User: The target is a PUA domain-containing protein from the DPANN group, possibly just one domain of it: MKKHLSNSEVKEINLQLHNLYKSENFIDKKDVVILEDEIVKINNKAAFFYYTANNNNNGVEGNTAKIIVPILKMVLENNLDNYFYKNLKKVTVDMGAVKFVVSGADVMRPGIVNFDDRILKEEIVLIVDINHKKPLAVGKMMFSGDEAKALSSGKVVKNVHYVGDGVWKK

The starting design is a 79-residue minibinder: MSEKFKVEIEFEDEEEKELVKKMFKEYGIEYDFDGNEIDEENARKLKKILFKSAGDDEYEELSMKLLAPFSELFLKVED

The predicted pose of the binder on its target:
């Protein structure tokens, strides 16, 4: 279903983006915003998608479990000179992990060489390589950064969006 | 002669193989598709190409997929 969003609906999206990513009115009043199949398009370019997070502490409010997530195509634009590349916290993986991350695998603790400071549990992050900080995927933290640092093994970042997945193809 | 490295690319189909050939031709990358070999000079050039996020369109998906087979070689070559 395709829906042209009203000014009040755009204000709600801007509030969601502010709360999650600290942006200041990321979507301008003049922008044309369309919601189609959980994809938010700004001026006919896919920019965000709604991801269903499995953290229903109250159990029955499934609609409030959706979070807005930046699309990797947007993060890669303008030679990385964009708000979300600059402002999303990053989890840095070694070169040995690159092949798994770009193929959609969750990130294992041993493959991680750095967490940005103050990453929260369930926070949306960029998974980047050690040498060039190239975005390889968009991830969701399964632990806080401090908790993950204390682990020696296991999955610590969920891969929620990578090149060539269903979201990328939209 | 330059040192040559074995790197096998797994193509999903012939269409993908032709697209990689097109990409490599456009960027001036010499890779032996029959012998699965690349020399150090071309490996360094390919590393630069795959890790730069310039372009952001036609070859971006292919560039990301190619990181997998070449990642170990890229540990061995300078930027």
């Amino acid at each position: 279903m395709k829906k042209h969003l009203s000014n009040s609906e755009v204000k709600e999206i801007n509030l969601q983006l502010h709360n999650l990513y600290k942006s200041e009115n990321f979507i301008d009043k003049k922008d044309v915003v369309i919601l189609e199949d959980e994809i938010v398009k700004i001026n006919n370019k896919a920019a965000f998608f709604y991801y269903t997070a499995n953290n229903n502490n109250n159990g029955v409010e499934g609609n409030t479990a959706k979070i807005i997530v930046p699309i990797l195509k947007m993060v890669l634009e303008n030679n990385l000179d964009n708000y979300f590349y600059k402002n999303l916290k990053k989890v840095t993986v070694d070169m040995g992990a690159v092949k798994f991350v770009v193929s959609g695998a969750d990130v294992m603790r041993p493959g991680i060489v750095n967490f940005d400071d103050r990453i929260l549990k369930e926070e949306i992050v960029l998974i980047v390589d050690i040498n060039h900080k190239k975005p390889l995927a968009v991830g969701k933290m399964m632990f806080s950064g401090d908790e993950a640092k204390a682990l020696s093994s296991g999955k610590v970042v969920k891969n929620v969006h990578y090149v060539g997945d269903g979201v990328w193809k939209k | 002669m330059s040192e040559k490295f074995k790197v096998e690319i797994e193509f999903e189909d012939e269409e993908e193989k032709e697209l990689v050939k097109k990409m490599f031709k456009e960027y001036g990358i010499e890779y032996d598709f029959d012998g699965n070999e690349i020399d150090e000079e071309n490996a360094r050039k390919l590393k630069k190409i795959l890790f730069k996020s310039a372009g952001d369109d036609e070859y971006e998906e292919l560039s990301m997929k190619l990181l997998a087979p070449f990642s170990e070689l890229f540990l061995k070559v300078e930027d």

Where do they meet?

Model: The target offers hydrophobic side chains, including L76, M95, V98, V102, L136, V163 and W168, alongside charged and polar ones such as E77, K99, D129, H132 and K134. The binder covers this site with helix 2, helix 3 and the loop between them. The structures and binding effects discussed here all come from prediction, so they are plausible estimates rather than measurements.

User: Take the starting design as the parent. What does L67F do?

Model: Predicted binding is greatly reduced. In the parent, L67 on helix 3 just grazes the target's V98, V102 and L136. The mutant has no reliable placement on the target, so the explanation is an inference: a rigid ring may fit poorly where a branched leucine sits.

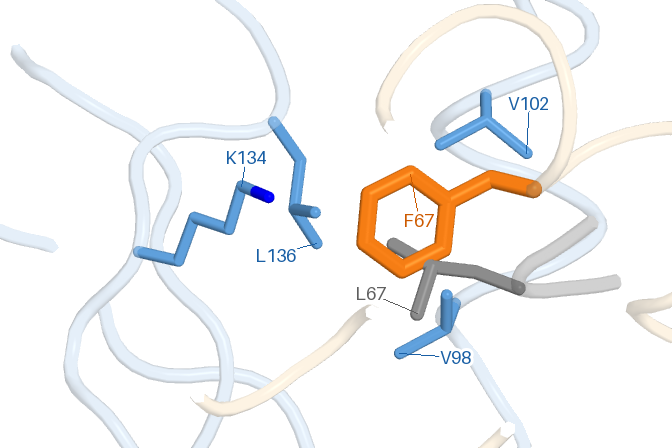
L67F near the target's V98, V102, K134 and L136, with the old side chain gray, the new one orange and target residues blue. Here and below, any dashes link polar atoms that lie close in one sampled model; a bond that most other predictions lack is treated as absent in the text.

User: What about S71L, one turn along?

Model: This is also expected to hurt badly. The small serine lightly contacts the target's M95 and K99, and with leucine no dependable complex emerges. There may be too little space for a larger side chain.

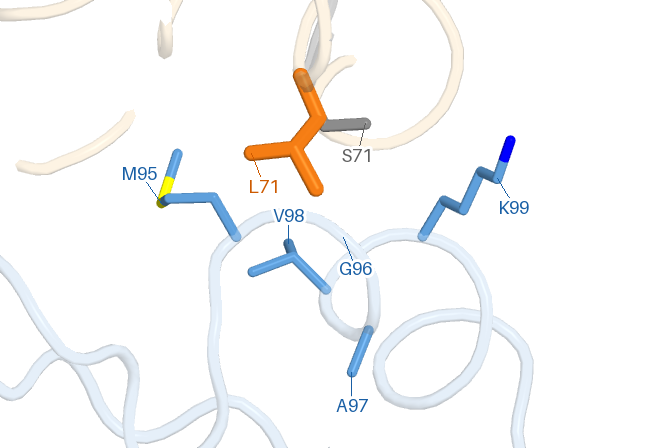
S71L overlaid on the parent's pose, with target residues M95 through K99.

User: How does M64K fare?

Model: Predicted affinity decreases sharply. M64, on helix 3, rests against the target's K134, L136 and V163, while the mutant's position is uncertain. Lysine probably brings an unwelcome charge into a greasy patch, next to another lysine.

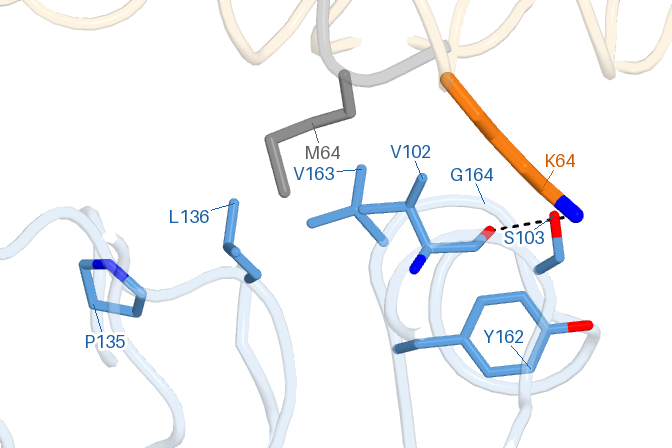
M64K with the target's V102, P135, L136 and V163.

User: What if K47L and S53K are made together?

Model: The predicted effect is strongly negative. K47 on helix 2 only brushes the target's N131, and S53 in the loop hydrogen bonds to the target's K134. The mutant cannot be placed with confidence. Lysine at 53 might repel K134, but neither substitution can be blamed individually.

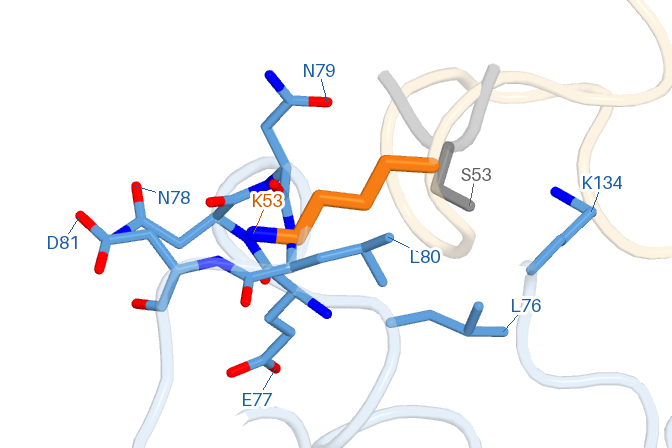
S53K from the double mutant, overlaid on the parent's pose, with target residues L76 through D81 and K134.

User: And E72D, on helix 3?

Model: Predicted binding is improved, and this mutant becomes the parent. Both glutamate and aspartate form a salt bridge with the target's K99, so the contacts don't explain the gain. Perhaps the shorter side chain holds its charge in place with less flexibility to give up.

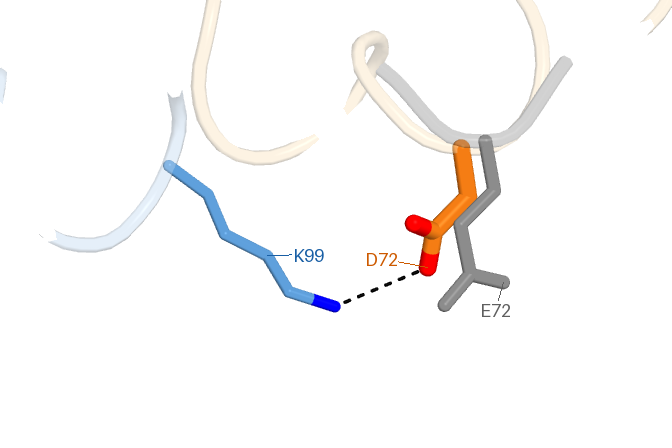
E72D beside the target's K99.

User: What happens with E60K?

Model: Predicted affinity is far lower. E60, on helix 3, lies against the target's L76 and forms a salt bridge with its K134. The mutant has no trustworthy binding geometry, plausibly because reversing the charge turns that attraction into repulsion.

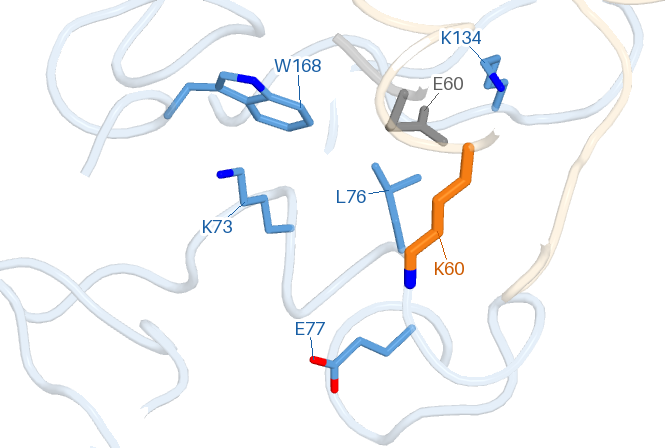
E60K among the target's K73, L76, E77, K134 and W168.

User: How about L67Y combined with D72N?

Model: The pair is expected to hurt. In this parent, L67 sits against the target's V98 and V102. Tyrosine instead hydrogen bonds to the target's D129 and contacts H132, K134 and L136. N72 gives up the salt bridge to the target's K99 for a hydrogen bond to N131.

The whole binder shifts. Its S53, E61 and A68 gain contacts with the target's E77, G164 and V98, respectively, but its F51 leaves the target's M95 and D129, and the S53 hydrogen bond to K134 breaks. The new contacts apparently don't repay the losses, though the two substitutions' shares are unclear.

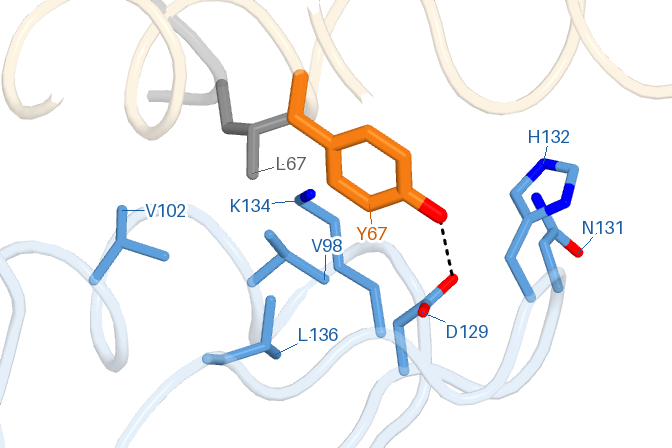
L67Y with the target's V98, V102, D129, H132, K134 and L136.

User: What does L75V do, late in helix 3?

Model: Predicted binding is essentially unchanged, so the parent stays. Valine leans on the target's M95 just as leucine does, which suggests a smaller aliphatic group suffices. The backbone hydrogen bond from the binder's L50 to the target's K134 disappears without evident cost.

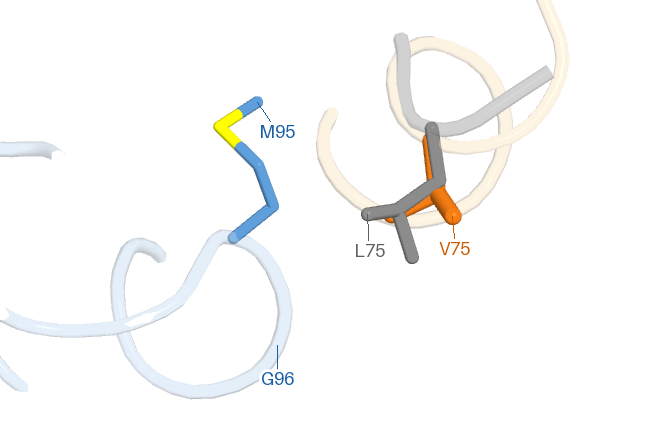
L75V beside the target's M95 and G96.

User: Back at position 64, what about M64E?

Model: Predicted affinity falls steeply, and no convincing complex forms. Glutamate could in principle pair with the target's K134, but methionine also covers its L136 and V163. With both charges faring poorly, this position appears to need a nonpolar side chain.

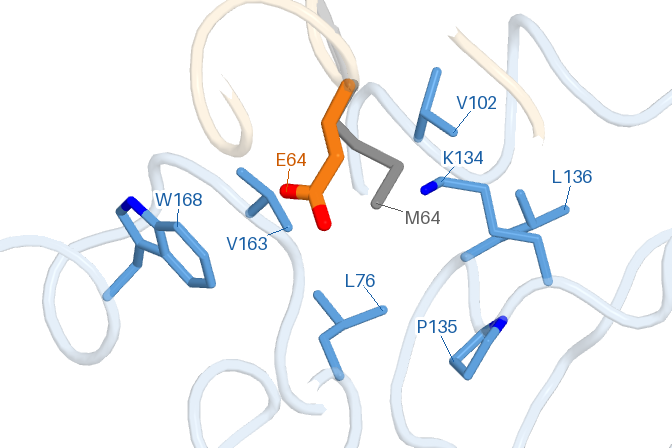
M64E overlaid on the parent's pose, with the target's L76, K134, L136 and V163.

User: And F51D, on helix 2?

Model: The predicted effect is negative and large. The phenylalanine ring spans the target's M95, D129 and H132, whereas the mutant's placement is unresolved. Aspartate likely sacrifices that broad packing surface while putting a like charge near D129.

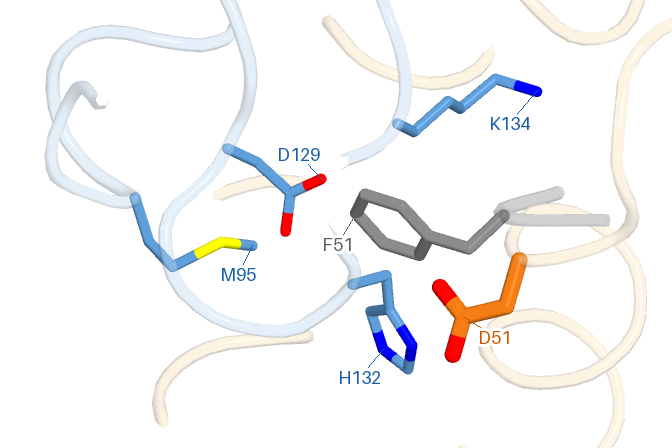
F51D overlaid on the parent's pose, with the target's M95, D129, H132 and K134.

User: What is the effect of S53D?

Model: Predicted binding is reduced. Serine hydrogen bonds to the target's K134, but aspartate hardly reaches it, despite the complementary charge. The backbone hydrogen bond between the binder's G55 and the target's L76 also goes, so the loop may sit less snugly.

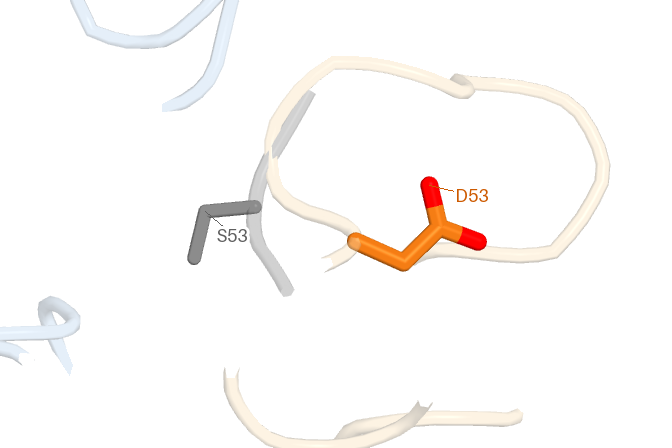
S53D with the parent overlaid on the mutant's pose, and no target residue near enough to draw.

User: How does F74L compare with the parent?

Model: Predicted affinity is lower. Either residue at this helix 3 position only skims the target's M95, so direct contact explains little. The binder's S53 loses its hydrogen bond to the target's K134, hinting at an indirect effect on how the binder sits.

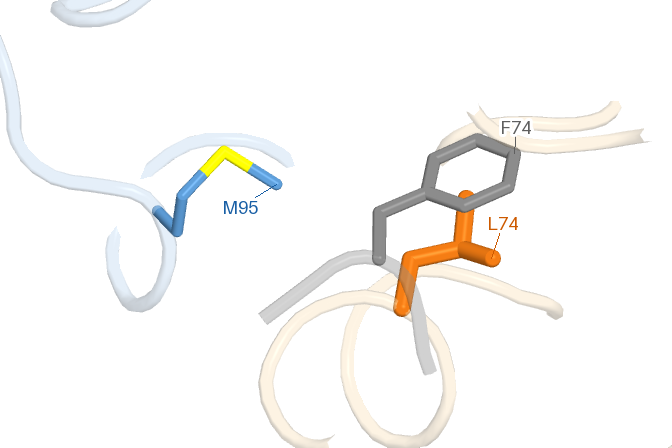
F74L near the target's M95.

User: What about A54G together with E60I?

Model: Predicted affinity increases greatly, and both substitutions join E72D in the new parent. In the loop, A54 has only a glancing contact with the target's L76, whereas G54 makes a backbone hydrogen bond to the target's N79. I60 gives up glutamate's salt bridge to K134 and nestles against the target's L76, E77 and W168. The binder's D57 now also contacts the target's E77 and hydrogen bonds to the N78 backbone.

Three other contacts go: the hydrogen bonds from the binder's S53 and G55 to the target's K134 and L76, and the packing of its E61 on V163. Glycine may let the loop settle differently while isoleucine buries hydrophobic surface, but the credit belongs to the pair.

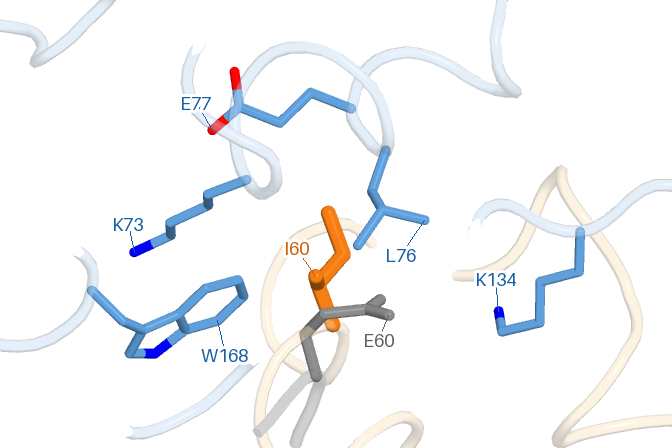
E60I from the double mutant, among the target's K73, L76, E77, K134 and W168.

User: What does D72N do by itself on this parent?

Model: It is expected to hurt. Aspartate both touches the target's K99 and forms a salt bridge with it, while asparagine makes only a hydrogen bond. The binder's I60 also loses contact with the target's W168. Since the two side chains are similar in size, the negative charge seems to matter.

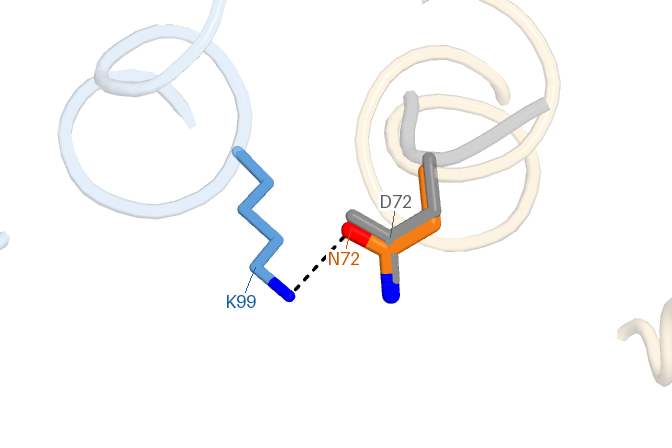
D72N beside the target's K99.

User: And A68V, in the middle of helix 3?

Model: Predicted affinity decreases. Alanine and valine both make only faint contact with the target's K99, V102 and S103, and the binder's M64 even gains packing against the target's K134. The contacts don't account for the decline, though valine's branching near the backbone generally suits helices less well.

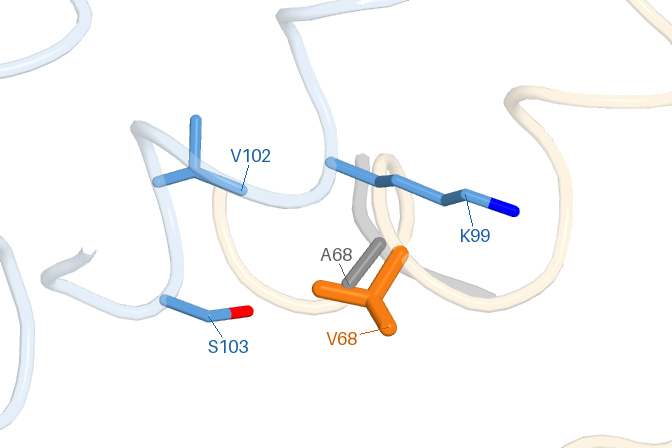
A68V facing the target's K99, V102 and S103.

User: What happens with L75Y?

Model: Predicted binding is much reduced. Tyrosine lies against the target's M95 and G96, as leucine does, and the binder's M64 gains contact with K134. However, the binder's F51, S53 and D57 lose their packing on the target's K134, L80 and E77, respectively. As valine is tolerated in an earlier parent, the ring's bulk may be what unsettles the rest of the interface.

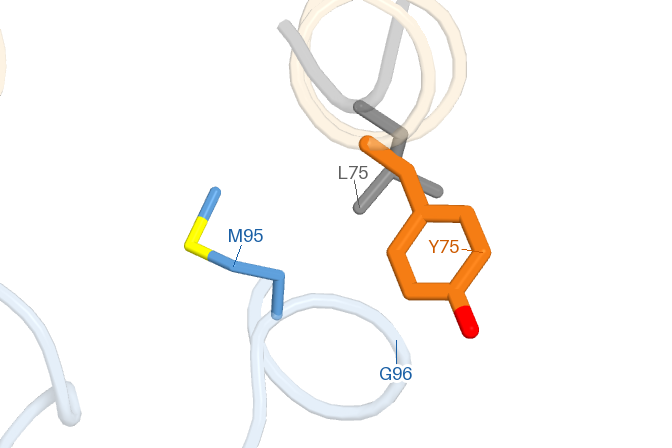
L75Y beside the target's M95 and G96.

User: What about D79Y, at the binder's C terminus?

Model: Predicted affinity stays about level, and the substitution is not kept. Tyrosine preserves aspartate's hydrogen bond to the target's H132 and adds packing on N131 and H132, while the binder's F51 loses contact with the target's K134. These changes may cancel, or this end may simply contribute little.

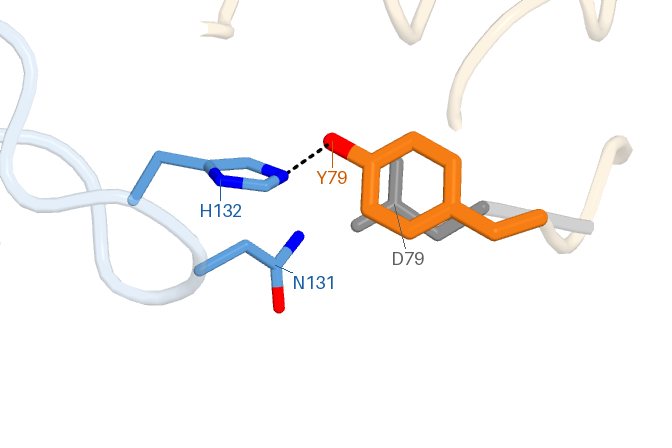
D79Y with the target's N131 and H132.

User: How do L50I and I60A fare together?

Model: The predicted effect is heavily negative, with no credible arrangement for the complex. L50, on helix 2, hydrogen bonds to the target's K134 through its backbone, which isoleucine could in principle also do. Alanine is probably too small to replace I60 against the target's L76, E77 and W168. That makes I60A the likelier cause, but this double mutant can't establish it.

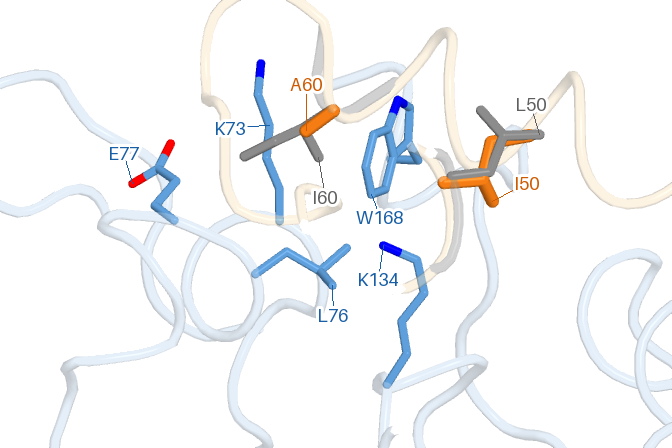
I60A from the I60A and L50I mutant, overlaid on the parent's pose, with the target's K73, L76, E77, K134 and W168.

User: Which design comes out best overall?

Model: The one carrying A54G, E60I and E72D, with a confidently modelled interface and far higher predicted affinity than the start: MSEKFKVEIEFEDEEEKELVKKMFKEYGIEYDFDGNEIDEENARKLKKILFKSGGDDEYIELSMKLLAPFSDLFLKVED

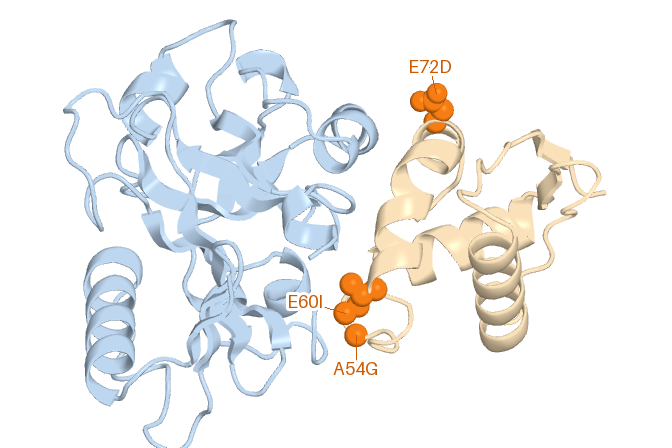
The final complex, with the target pale blue, the binder pale orange and side chains that differ from the start as orange spheres.

User: So what does this target want from a binder?

Model: The predictions favor a hydrophobic core of well-matched side chains. The binder's F51 covers the target's M95, V98, D129, H132 and K134, and its M64 covers L76, L136 and V163. Isoleucine at 60 meets the target's L76 and W168, and is favored together with glycine at 54, in a loop that hydrogen bonds to the target's N78 and N79. Position 72 prefers an acid facing the target's K99, aspartate over glutamate.

Along helix 3, the predictions also favor leucine at 67, small residues at 68 and 71, phenylalanine at 74 and a modest aliphatic side chain at 75. Position 79 accepts aspartate or tyrosine. They argue against either charge at 64, lysine at 60, aspartate at 51 or 53, and aromatic rings at 67 or 75.